Interviewer: The target is the ElaA protein from Psychrobacillus, or possibly one domain of it: MVTELLKFQEFSIERLYEVLKLRVDVFVIEQNCAYPELDAFDQYAMHLLFIEQDEVIAYSRIFPPGEMYEECTIGRVIVKEKARGKGLAKQLMQKSIDEAERLWGVDRIKICAQSHLENLYSSLGFECTSDEFLEDGIPHIYMIRKKHSN

The starting design is a 79-residue minibinder: MSEAERRLRRDILRFLASIDLPEDARRQILRELAGEPLTREAGRRIARILARHGTDRDRRRIIKILIKHGRLSPRAFAL

Modelled complex:
Amino acid sequence: MVTELLKFQEFSIERLYEVLKLRVDVFVIEQNCAYPELDAFDQYAMHLLFIEQDEVIAYSRIFPPGEMYEECTIGRVIVKEKARGKGLAKQLMQKSIDEAERLWGVDRIKICAQSHLENLYSSLGFECTSDEFLEDGIPHIYMIRKKHSN
Amino acid sequence: MSEAERRLRRDILRFLASIDLPEDARRQILRELAGEPLTREAGRRIARILARHGTDRDRRRIIKILIKHGRLSPRAFAL
């Protein structure tokens, strides 16, 4: 498995199309939610790819502080169905956290998580910071991870 | 109307005053602002109006306003 961290401008055309198709297939089609998934923020994000046999099998989009939220944030988290059940979601999130800390020295990361995934993100040091709310009928919470003090 | 709701509406009205939109689109957004409270559903409708009629910069600006005020969140994780 190969890991790549890309700026928007570093994508090949073919890799960019693959990533955007994967996002639309998951967030619009699989989740049956019509919304403009290409939101004009991709040009200002880092894109983390897990690649196996020249195929993107996991993906996240990472923003520096101030771009989407005041805090650094990680979103658009995908693990392809064929790659699920192998702990890749936790690995992808841990790598996203590590790269954000390396790139920007962040002390907090904020996410908007589906409520049923709270335990996964808690295992990575995220703590719930909001009441549950519905987004497109799906329960969500905000969570924040603080960098450990040494 | 709460102070938080007033701040949300002020931010959207200032934003609208700073951009070009077709008059129909502007009226649709103003109609959403007339509702109390401004719901997450209304926030999504406003974001979609800007996706159709605004520049990419305008779209990013309205998204950030709506996120700041809790009327929009980024799409959640798919696992």

Where do they meet?

Designer: The binder's third and fourth helices lie against a target loop running from C33 to Y44 and reach the target's F133, E135 and D136. Its C-terminal tail extends toward the target's V77, A89 and Y121. Nothing here is measured: the structures and all effects on binding are computed.

Interviewer: In the tail, R75 hydrogen-bonds to target Q31, packs against C33 and Y35 and pairs with D136, while A76 hardly makes contact. If we make R75N+A76G, do we lose affinity?

Designer: No, we are predicted to gain it, so this becomes the working design. Both new residues hydrogen-bond through their backbones to target R76, and G76 also to target V77. Glycine's flexibility may let the tail lie closer, though neither substitution is tested alone.

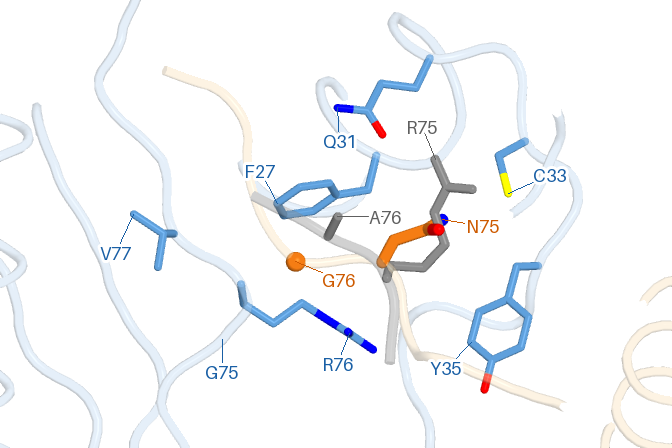
R75N+A76G near target Q31, R76 and V77, with old side chains gray, new ones orange and target residues blue. Each close-up shows one of several predicted models, with close polar atoms joined by dashes; a bond that most other predictions lack is treated as absent in the text.

Interviewer: The tail's P74 only grazes target Y69 and R76. Does P74Y favour binding or disfavour it?

Designer: Disfavours it, in the model. Tyrosine makes only glancing contacts, and binder R44 and L72 lose their packing on target Y35. Proline's rigidity may help position the tail.

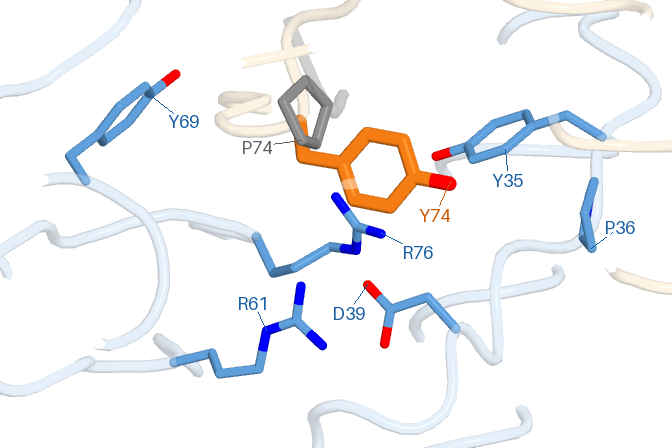
P74Y near target D39, R61, Y69 and R76.

Interviewer: R7, in the first helix, has no lasting target contact, and A47, in the third, brushes target Y35 and P36. What's R7A+A47V likely to do to binding?

Designer: Likely enhance it, and both are carried forward. Valine now packs against those two rings, plausibly filling a nonpolar gap. A7 stays out of contact, but its contribution can't be separated.

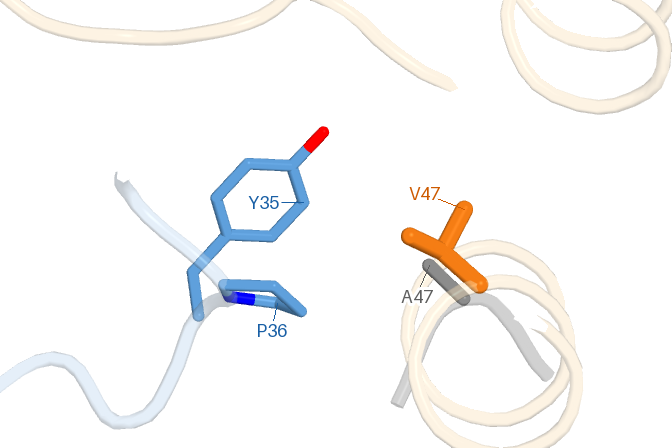
A47V beside target Y35 and P36.

Interviewer: R60, in the fourth helix, rests against target A40, F41 and Y44 and hydrogen-bonds to the A40 backbone. Would R60M hurt how this binder sticks?

Designer: Yes, it's predicted to hurt. Methionine keeps the packing but can't donate that hydrogen bond, so arginine's polar tip probably matters.

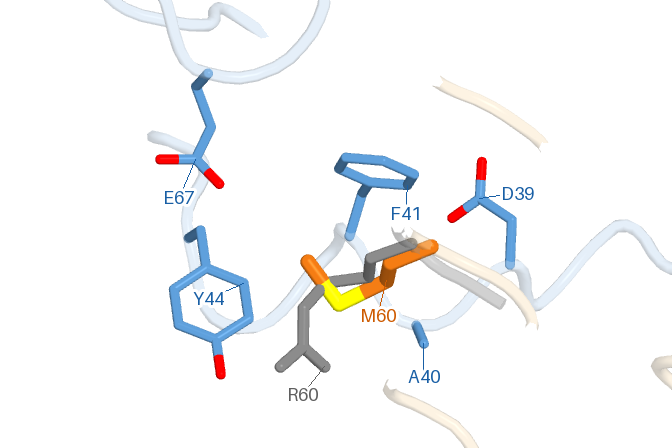
R60M against target A40, F41 and Y44.

Interviewer: R44, in the third helix, packs on target Y35 and forms a salt bridge with E135. The tail's F77 contacts target G75, V77 and C112. Weaker or stronger: the binder with R44E+F77L?

Designer: Much weaker, by prediction. Leucine finds nonpolar partners in target V77, L117 and Y121, but glutamate sits by the acidic E135 and D136. Repulsion is the likely culprit, though leucine may share the blame.

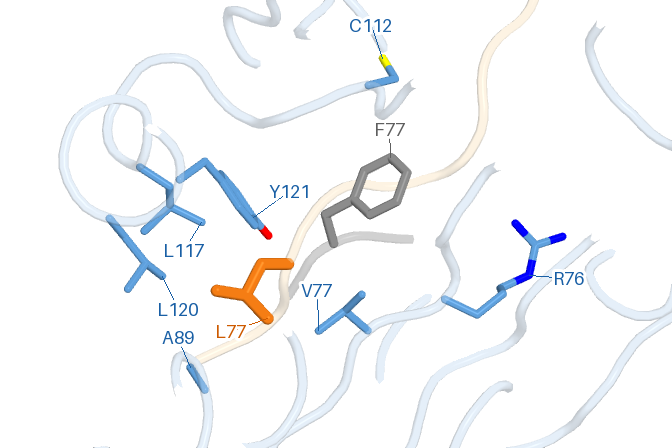
F77L among target V77, L117 and Y121.

Interviewer: Also in the third helix, R40 lies against target F133 and pairs with E135. How does R40A change affinity?

Designer: Probably lowers it. Alanine scarcely reaches E135, and new hydrogen bonds elsewhere apparently don't make up for the lost packing and salt bridge.

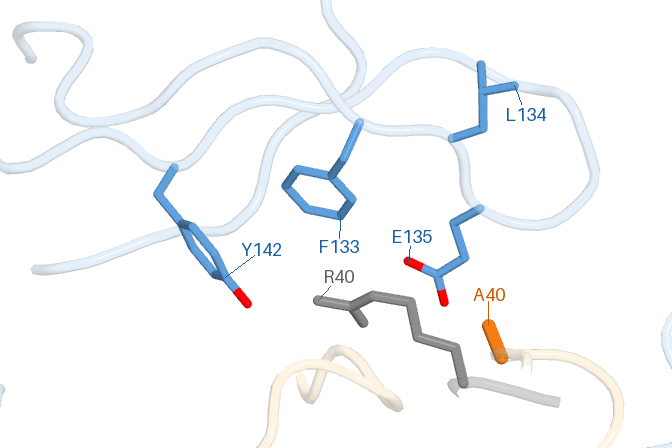
R40A near target F133 and E135.

Interviewer: The working design still has F77 against target G75, V77 and C112. If we make F77A, do we lose affinity?

Designer: No, the model has us gaining it, and alanine joins the working design. Its backbone hydrogen-bonds to target Q31, while binder N75 gains packing on target C112 and a hydrogen bond to the I74 backbone. Removing the ring may let the tail settle better.

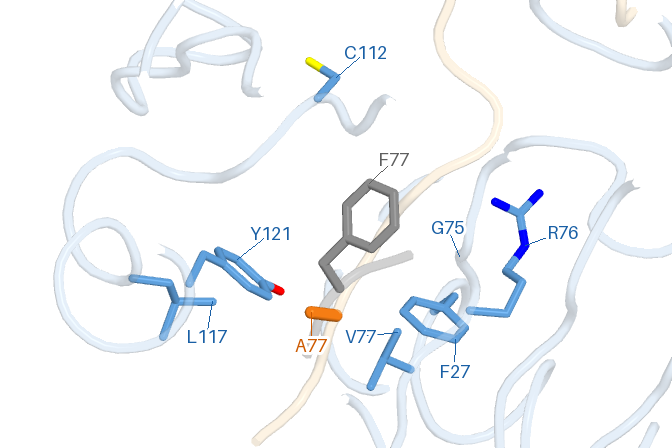
F77A near target G75, V77 and C112.

Interviewer: R60 packs on target A40, F41 and Y44. K64, a turn along, touches target F41 and pairs with E67. Does R60Q+K64Q favour binding or disfavour it?

Designer: Strongly disfavours it, computationally. No reliable bound arrangement emerges, so there are no new contacts to interpret. Losing two positive charges from the binder's face near target D39 and E67 could be responsible.

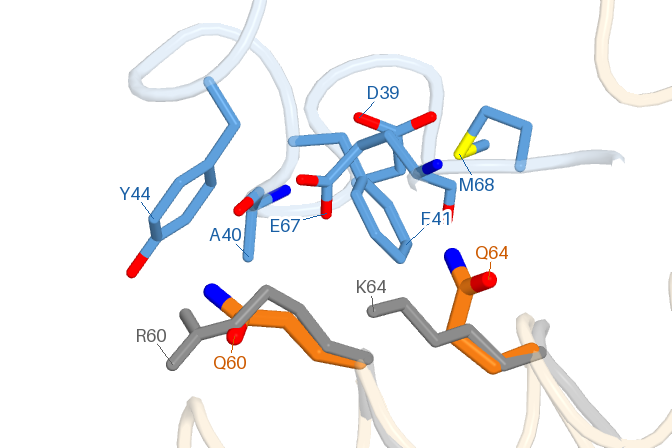
R60Q+K64Q laid onto the earlier design's pose, near target F41, Y44 and E67.

Interviewer: I63, on the same helix, sits against target F41. What's I63M likely to do to binding?

Designer: Likely diminish it sharply. Methionine touches target D39 as well as F41, but binder V47 loses target P36, and binder N75 loses hydrogen bonds to target T73 and I74. The longer side chain may shift how the binder sits.

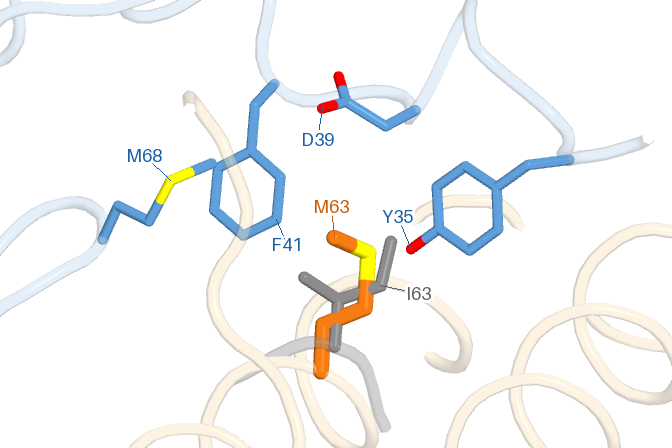
I63M near target D39 and F41.

Interviewer: G70, just past that helix, skims target Y142, and A77 has its backbone bond to target Q31. Would G70K+A77L hurt binding?

Designer: Yes, it's expected to. Lysine finds no stable partner. Leucine packs widely, including on target V77, I111 and Y121, yet binder N75 loses its I74 bond and C112 packing. Bulk may displace the tail, or losing glycine may strain the loop.

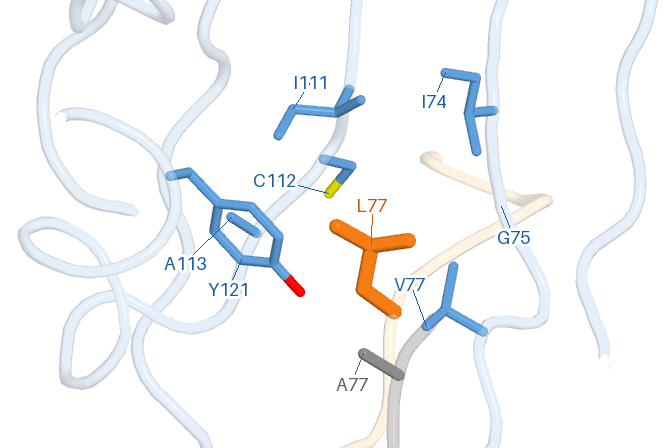
A77L among target V77, I111 and Y121.

Interviewer: V47 packs on target Y35 and P36, and A77 bonds to target Q31. Weaker or stronger: the binder with V47A+A77F?

Designer: Far weaker, the model says. Both restored residues make only marginal contact, and binder P74 loses target Y69. That fits the earlier gains from valine and alanine, without apportioning the loss.

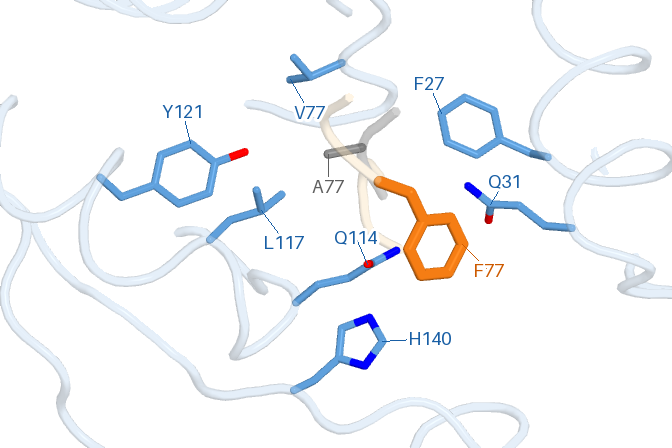
A77F near target F27, Q31, V77 and Q114.

Interviewer: The binder's last residue, L79, nestles against target V77, V79 and A89. How does L79Q change affinity?

Designer: Probably lowers it. Glutamine hydrogen-bonds to target Q31 instead, and binder N75 loses its bonds to target T73 and I74. Leucine may anchor the tail on that nonpolar patch.

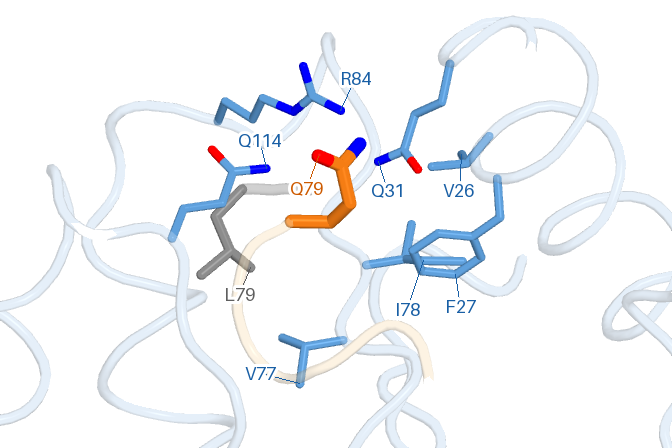
L79Q near target Q31 and V77.

Interviewer: If we make L79K at that same patch, do we lose affinity?

Designer: Yes, predicted affinity falls steeply. Lysine lies against target R84, its backbone bonds to target Q114, and binder N75 again loses contacts. A charge presumably suits the nonpolar patch poorly, especially with an arginine nearby.

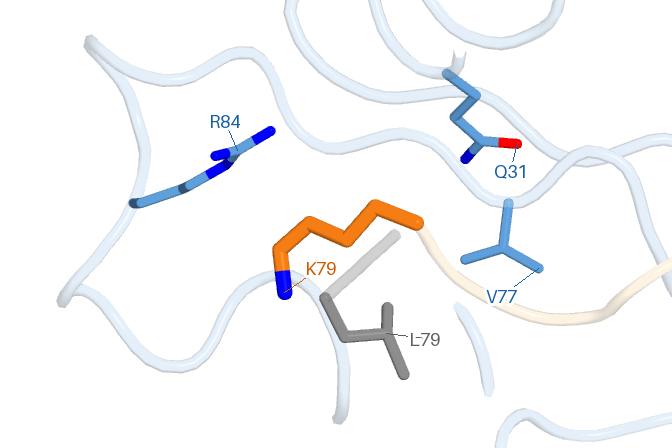
L79K near target V77 and R84, with the old binder laid onto the new pose.

Interviewer: N75 hydrogen-bonds to target Y69 and T73 and the backbones of I74 and C112, while L79 holds its patch. Does N75R+L79Q favour binding or disfavour it?

Designer: Heavily disfavours it, as modelled. Arginine turns to target F27 and C33, glutamine keeps only target V77, and binder A78 loses its backbone bond to V77. The drop exceeds that for L79Q alone, suggesting that compact asparagine fits where arginine can't.

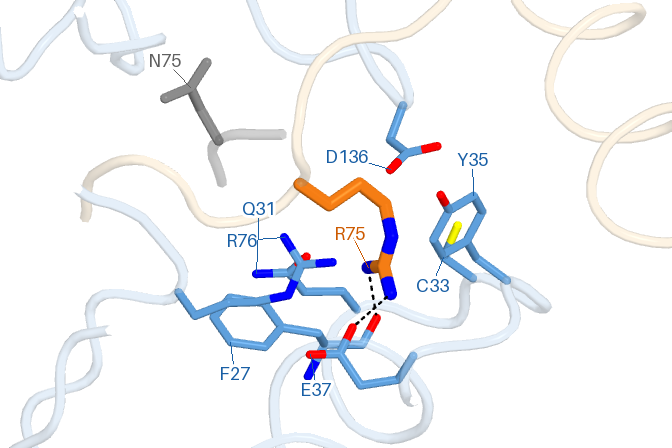
N75R near target F27 and C33, with the old binder laid onto the new pose.

Interviewer: R44 packs on target Y35 and now pairs with both E135 and D136, and A77 bonds to target Q31. What's R44K+A77G likely to do to binding?

Designer: Likely diminish it. Lysine keeps arginine's contacts, but glycine's backbone bonds to target Q114 instead, and binder N75 loses several interactions. Glycine may leave the tail too loose, though lysine isn't cleared.

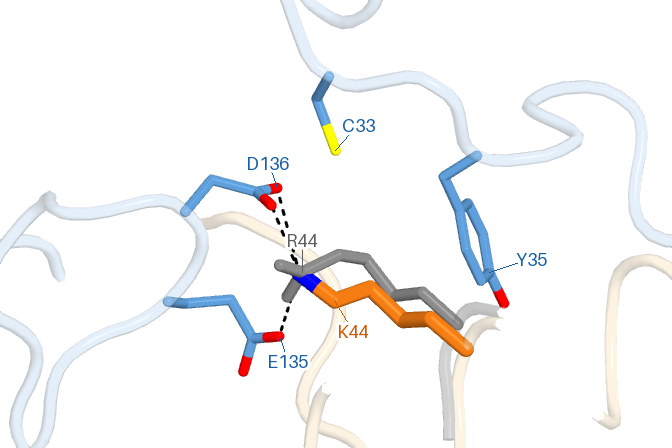
R44K near target Y35, E135 and D136.

Interviewer: A51, in the third helix, touches target P36. Would A51P hurt binding?

Designer: Yes, it's predicted to. That contact goes, along with two of binder N75's hydrogen bonds. Proline lacks the backbone NH a helix uses, so distortion is plausible.

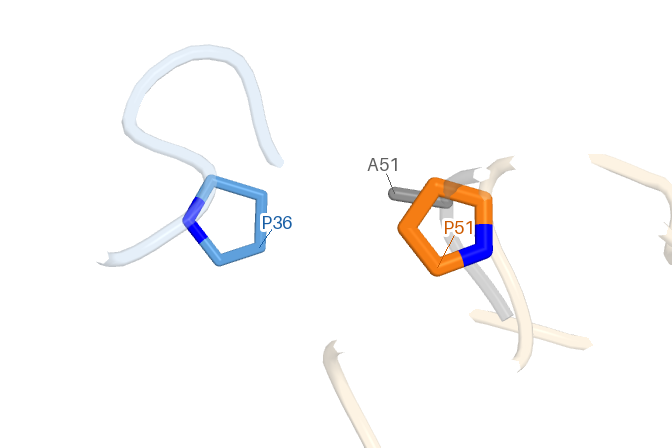
A51P beside target P36.

Interviewer: R40 still packs on target F133 and pairs with E135. Weaker or stronger: the binder with R40K?

Designer: Much weaker, in the prediction. Lysine keeps F133 but loses the salt bridge, as alanine did. Charge alone seems insufficient, and arginine's reach and forked tip may be needed.

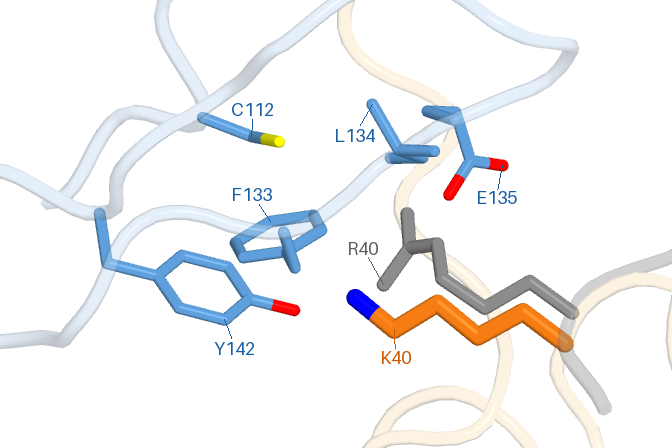
R40K near target F133 and E135.

Interviewer: Which design comes out best overall?

Designer: The one with R7A+A47V+R75N+A76G+F77A. It has a confidently modelled interface and is predicted to bind far better than the start: MSEAERALRRDILRFLASIDLPEDARRQILRELAGEPLTREAGRRIVRILARHGTDRDRRRIIKILIKHGRLSPNGAAL

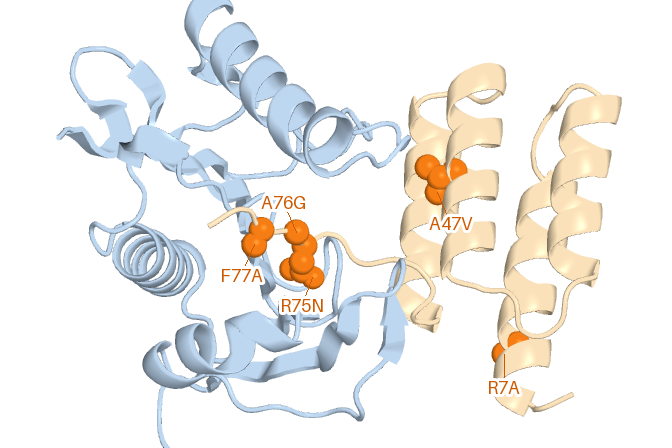
The final complex, with the target pale blue, the binder pale orange and side chains that differ from the start as orange spheres.

Interviewer: So what does this target want from a binder?

Designer: The predictions favour arginines at binder positions 40 and 44, facing the target's acidic E135 and D136. They favour compact nonpolar side chains, V47 and A51, against target Y35 and P36, and R60, I63 and K64 around target F41. In the tail, they favour proline at 74, a hydrogen-bonding asparagine at 75, glycine at 76, alanine at 77 and leucine at 79 on the nonpolar patch. The support for 44, 64 and 76 comes only from paired substitutions.

They argue against an acid at 44, lysine at 40, proline at 51, methionine at 60 or 63, bulk at 74, 75 or 77, and a polar or charged side chain at 79. Extra packing at one position can be a poor trade when the tail loses hydrogen bonds.